Design review of a minibinder against a Gloeophyllaceae ubiquitin-like protein

The target is a ubiquitin-like protein from the fungal family Gloeophyllaceae, possibly one domain of a longer chain.

Target sequence: MTDDPPSTSASPKKPALQIQLIFQNNVIPFRVRPNTPARKFLDTALNMWHLDRGSVRFVYNGKRVREEDTPEQLGMENGDEVDVLIEQFGGSSS

Starting binder, 63 residues: NGENEDEERERLERLFIRLFEELKRAKKNGAPYSTLRRIIRALDRVLKKMDPDIEVDWEEMLQ

The site comprises a target strand around I28 to V32, a helix bearing K40, T44, N47 and M48, and the loop residue H50. The binder pairs a short strand with the target's and brings its first and third helices alongside. All structures and binding effects here are predictions, as none of these binders has been made or assayed.

Each mutant is built on, and compared with, the best design so far, called the template. Substituted positions always belong to the binder.

1. The substitutions are F to W at position 16, which rests on target T44 and M48, and I to L at position 17, which touches target N47. The mutant ranks far worse. It cannot be placed reliably on the target, so contacts offer no explanation.

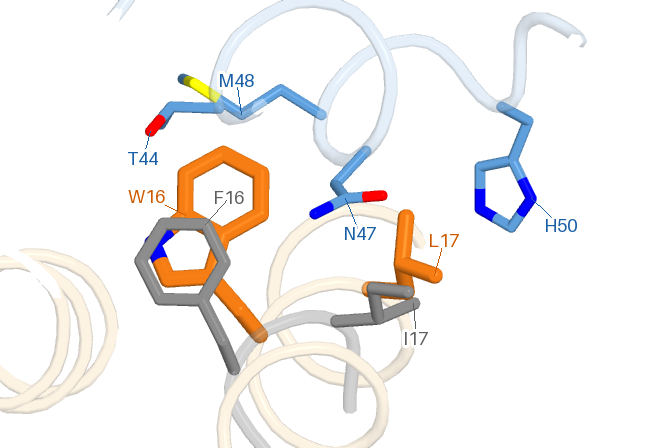
Binder W16 and L17 near target T44, N47, M48 and H50, with old side chains gray, new ones orange and target residues blue. Each close-up shows one of several predicted models, with close polar atoms joined by dashes; a bond that most other predictions lack is treated as absent in the text.

2. D to M at position 53 alters a loop residue that grazes target R33, K40 and their neighbors. E to D at position 60 shortens a side chain that touches target P29 and hydrogen-bonds to Q18 and Q20. The pair is predicted to be deleterious. M53 only brushes K40, and D60 keeps just the Q18 bond. Lost charge beside a basic patch or lost reach could be responsible.

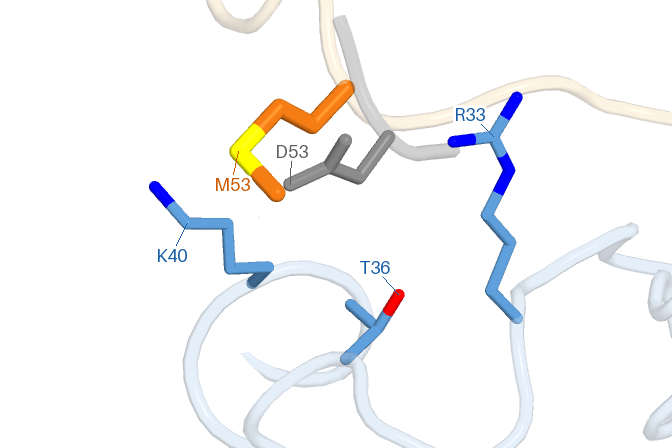
D to M at position 53, with target R33, T36 and K40.

3. P to S at position 32, in a loop off the interface, accompanies E to R at position 60, which meets target Q18, Q20 and P29. The ranking is about the same. R60 retains only the Q18 hydrogen bond, suggesting that the other contacts are dispensable.

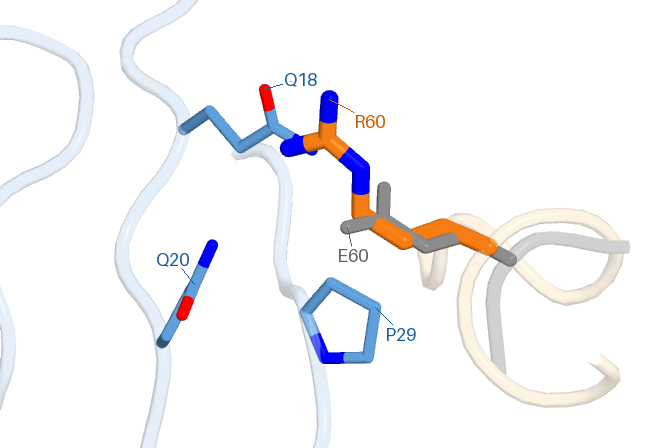
E to R at position 60, with target Q18, Q20 and P29.

4. This mutant combines R to Q at position 37, which has no lasting target contact, with W to F at position 58, which lies against target M48. It ranks better and becomes the template. F58 still meets M48, while binder E60 loses its bond to target Q18. The smaller ring may fit more easily, though neither substitution is isolated.

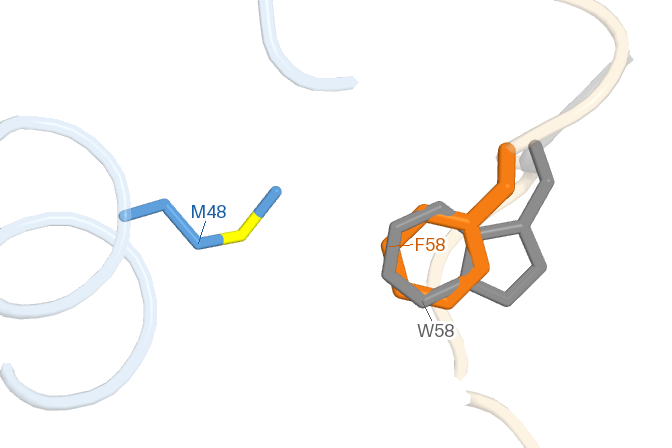
W to F at position 58, with target M48.

5. D to N at position 44, off the interface, joins D to N at position 57, the strand partner of target P29. The predicted effect is neutral. N57 preserves both the packing and the backbone hydrogen bond, which presumably need no side-chain charge.

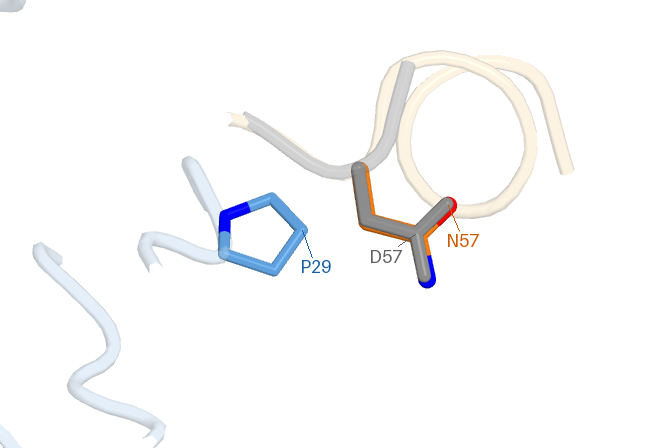
D to N at position 57, with target P29.

6. The third helix takes E to R at position 60, beside target P29, and M to I at position 61, which spans target I28, P29 and M48. The mutant ranks level with the template. R60 keeps P29, I61 gives up only M48, and binder D51 loses its salt bridge to target K40. A branched aliphatic residue appears adequate at 61.

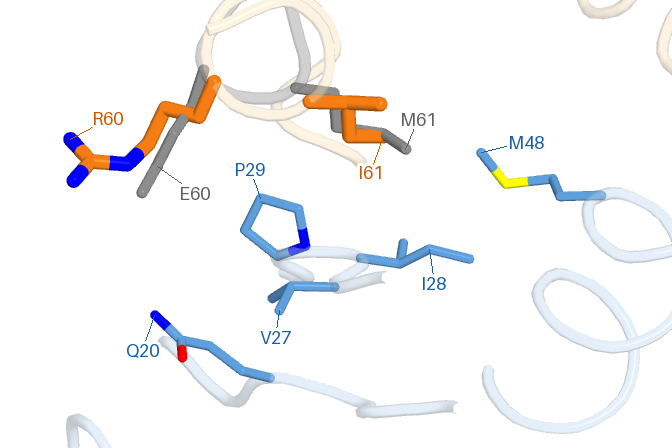
Binder substitutions to R60 and I61, with target Q20, V27, I28, P29 and M48.

7. F to K at position 16 replaces the ring on target T44 and M48, and D to E at position 57 lengthens the partner of target P29. Together they are predicted to be strongly deleterious. K16 hydrogen-bonds to target N47 but leaves T44, E57 gains a salt bridge to target R31, and binder M61 loses M48. The new polar contacts probably cannot repay putting a charge on a hydrophobic patch.

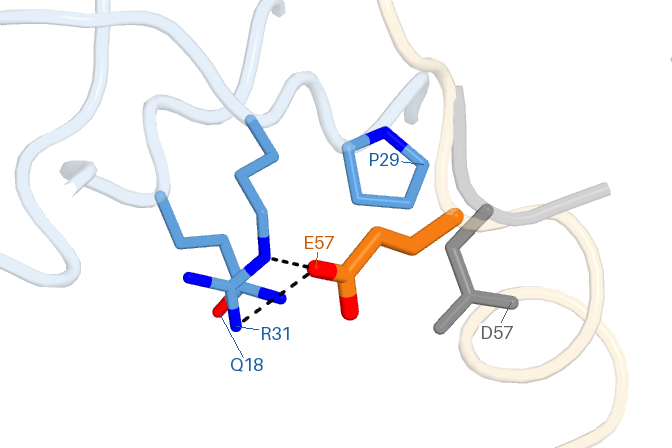
D to E at position 57, with target Q18, P29 and R31.

8. The first helix receives E to R at position 8, without a steady target partner, and E to D at position 21, which hydrogen-bonds to target H50. Predicted to be beneficial, both pass into the template. D21 holds the same bond, while binder D51 loses its salt bridge to target K40. A shorter acid may cost less flexibility to fix in place, but the contacts do not explain the gain.

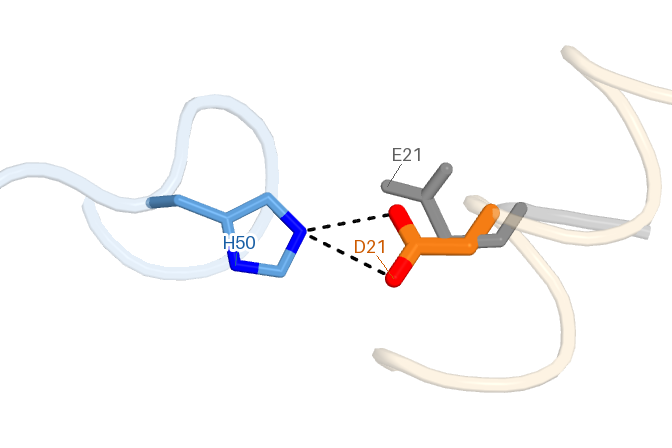
E to D at position 21, with target H50.

9. E to R at position 13, which skims target N47, comes with D to K at position 53, now salt-bridged to target R33 and K40. The result ranks far worse. R13 hydrogen-bonds to N47 and binder D51 regains its K40 bridge, but K53 makes only glancing contact. Repulsion from the basic patch is a likely cause.

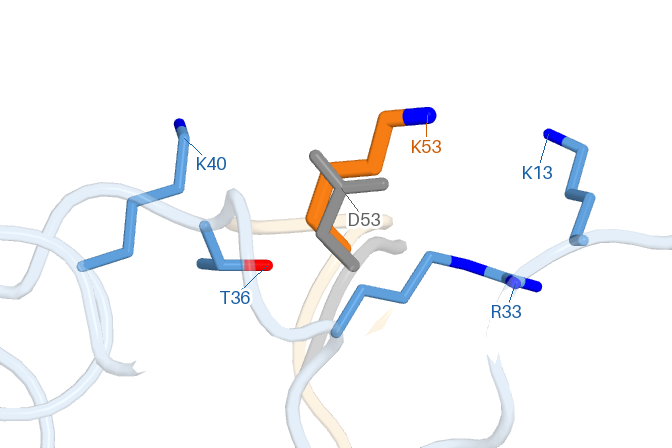
D to K at position 53, with target K13, R33, T36 and K40.

10. R to A at position 38, off the interface, is paired with E to R at position 60, against target P29. The ranking hardly moves. A38 finds no stable partner and R60 stays on P29, a contact apparently indifferent to charge.

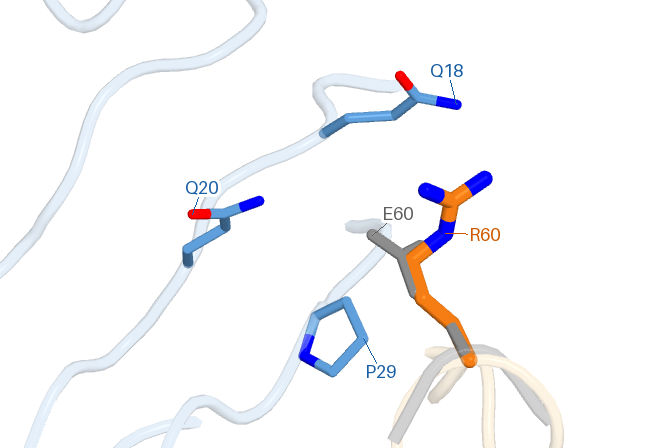
E to R at position 60, with target Q18, Q20 and P29.

11. I to M at position 17 and F to L at position 20 change the residues on target N47 and M48, respectively. The prediction is strongly deleterious. L20 keeps M48, while M17 shifts to M48 and target H50. Binder F16, D21 and F58 lose target T44, H50 and M48, respectively, suggesting that the binder sits differently.

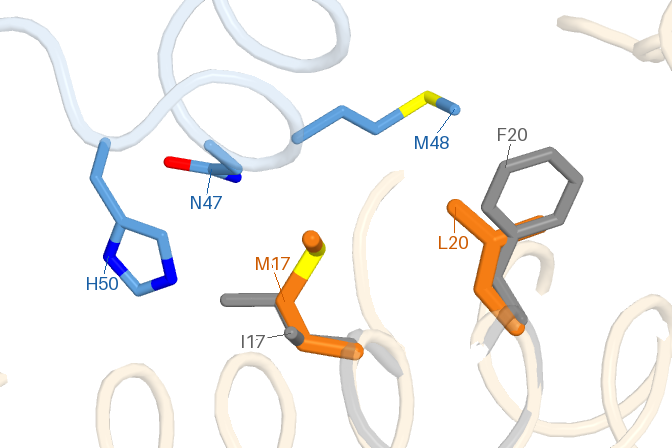
Substitutions to M17 and L20, with the old binder overlaid on the new pose beside target N47, M48 and H50.

12. L to F at position 47 enlarges a second-helix residue that just reaches target T44. E to D at position 55 shortens a strand residue that touches target P15 and pairs with R31. This mutant ranks far worse. D55 keeps the backbone bond but loses P15, and F47 settles on T44 as binder F16 leaves it, so the rings may compete for space.

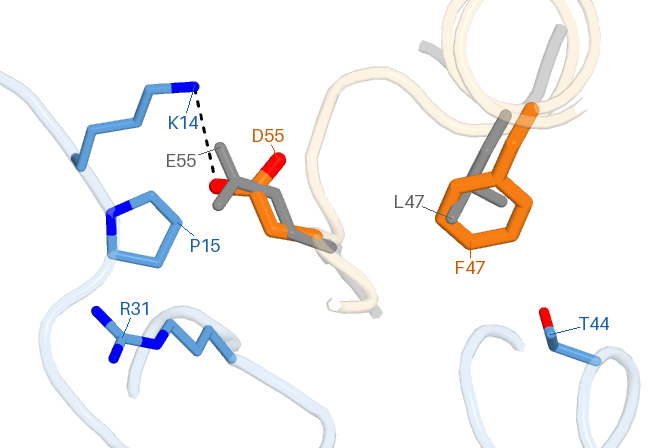
Binder substitutions to F47 and D55, with target K14, P15, R31 and T44.

13. D to Y at position 51, against target K40, accompanies M to F at position 61, on target I28, P29 and M48. The combination ranks worse. Y51 stays on K40, F61 loses P29, and binder D53 loses its bridge to target R33. Binder R9 and E13 also approach the like-charged target R39 and D43, perhaps because the added bulk shifts the binder.

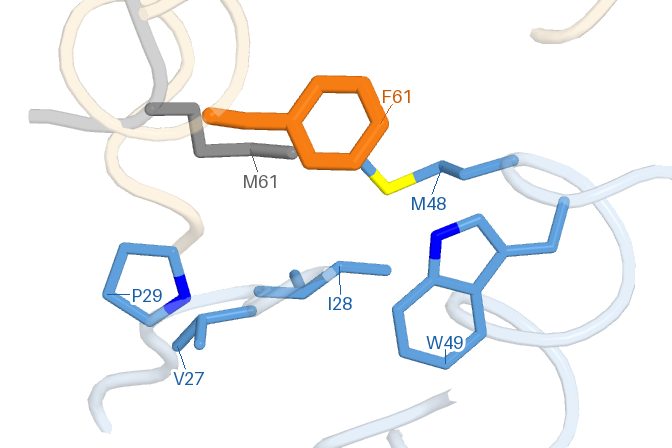
M to F at position 61, with target V27, I28, P29, M48 and W49.

14. F to Q at position 16, on target T44 and M48, joins E to D at position 60, on target P29. They are predicted to be strongly deleterious. Q16 trades T44 for a hydrogen bond to target N47, D60 scarcely reaches the target, and binder M61 loses M48. As with lysine, a polar side chain seems a poor replacement for the phenyl ring.

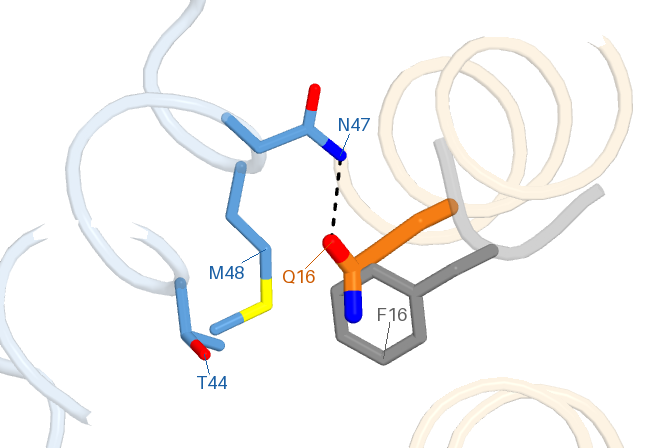
F to Q at position 16, with target T44, N47 and M48.

15. The substitutions are E to Y at position 13, which grazes target N47, and M to Y at position 61, on target I28, P29 and M48. The mutant ranks far below the template. Y13 leans on N47, Y61 exchanges M48 for target V27, and binder F58 also leaves M48. Uncovering that methionine may outweigh the new packing.

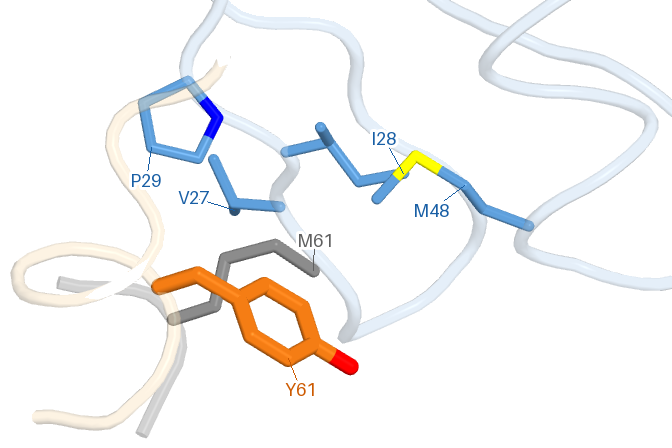
M to Y at position 61, with target V27, I28, P29 and M48.

16. F to Y at position 20, on target M48, comes with D to K at position 21, the partner of target H50. The predicted effect is deleterious. Y20 keeps M48, but K21 has no lasting contact, plausibly because lysine cannot accept a hydrogen bond. The added hydroxyl may also contribute.

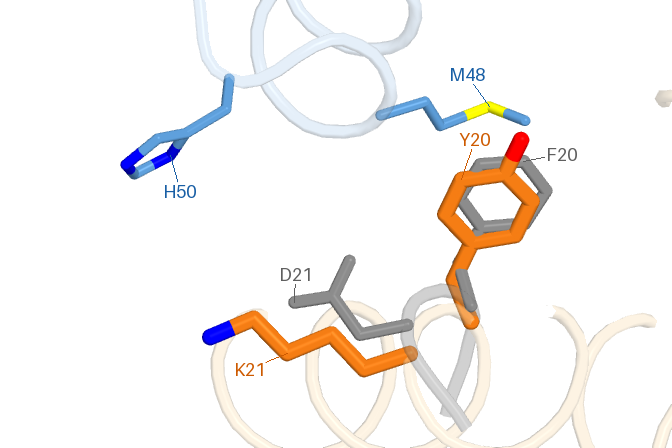
Binder substitutions to Y20 and K21, with target M48 and H50.

17. D to H at position 21, bonded to target H50, is combined with E to R at position 60, on target P29. This pair ranks far worse. R60 keeps P29, whereas H21 disengages. Since R60 appears in three neutral mutants, losing the acid at 21 is the likelier cause.

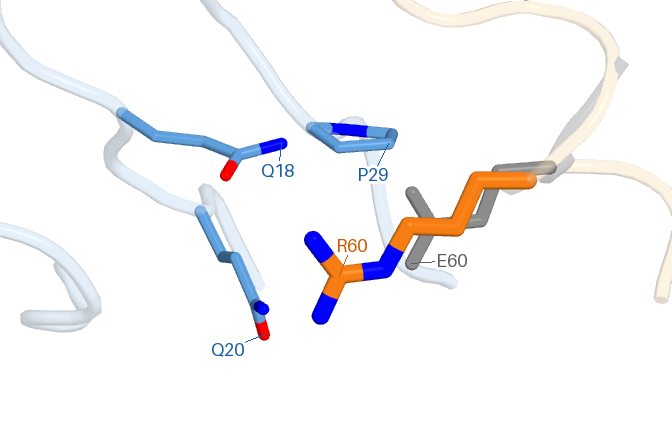
E to R at position 60, with target Q18, Q20 and P29.

The best design is mutant 8, which ranks far better than the start. It carries E to R at position 8, E to D at position 21, R to Q at position 37 and W to F at position 58.

Final sequence: NGENEDERRERLERLFIRLFDELKRAKKNGAPYSTLQRIIRALDRVLKKMDPDIEVDFEEMLQ

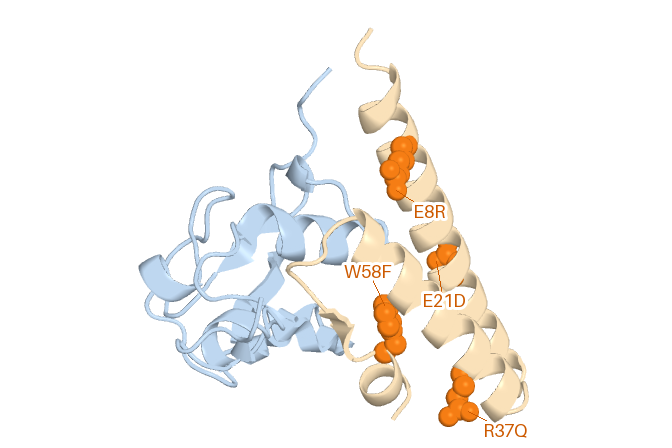
The final complex, with the target pale blue, the binder pale orange and side chains that differ from the start as orange spheres.

The predictions favor hydrophobic cover around target M48: phenylalanine at binder positions 16, 20 and 58, with isoleucine at 17 against target N47 and methionine or isoleucine at 61 against I28 and P29. Binder E55 and D57 supply backbone pairing with the target strand, and I54 and V56, which are never varied, add hydrophobic packing. Acids are favored at binder position 21, facing target H50, and at 53, facing R33 and K40. Position 57 tolerates asparagine, and 60 tolerates arginine.

The predictions disfavor polar residues at binder position 16, larger rings at 16, aromatics at 47 or 61, removing the acid at 21 or 53, and shortening 55 or 60 to aspartate. Because every mutant carries two substitutions, these single-position preferences remain inferences.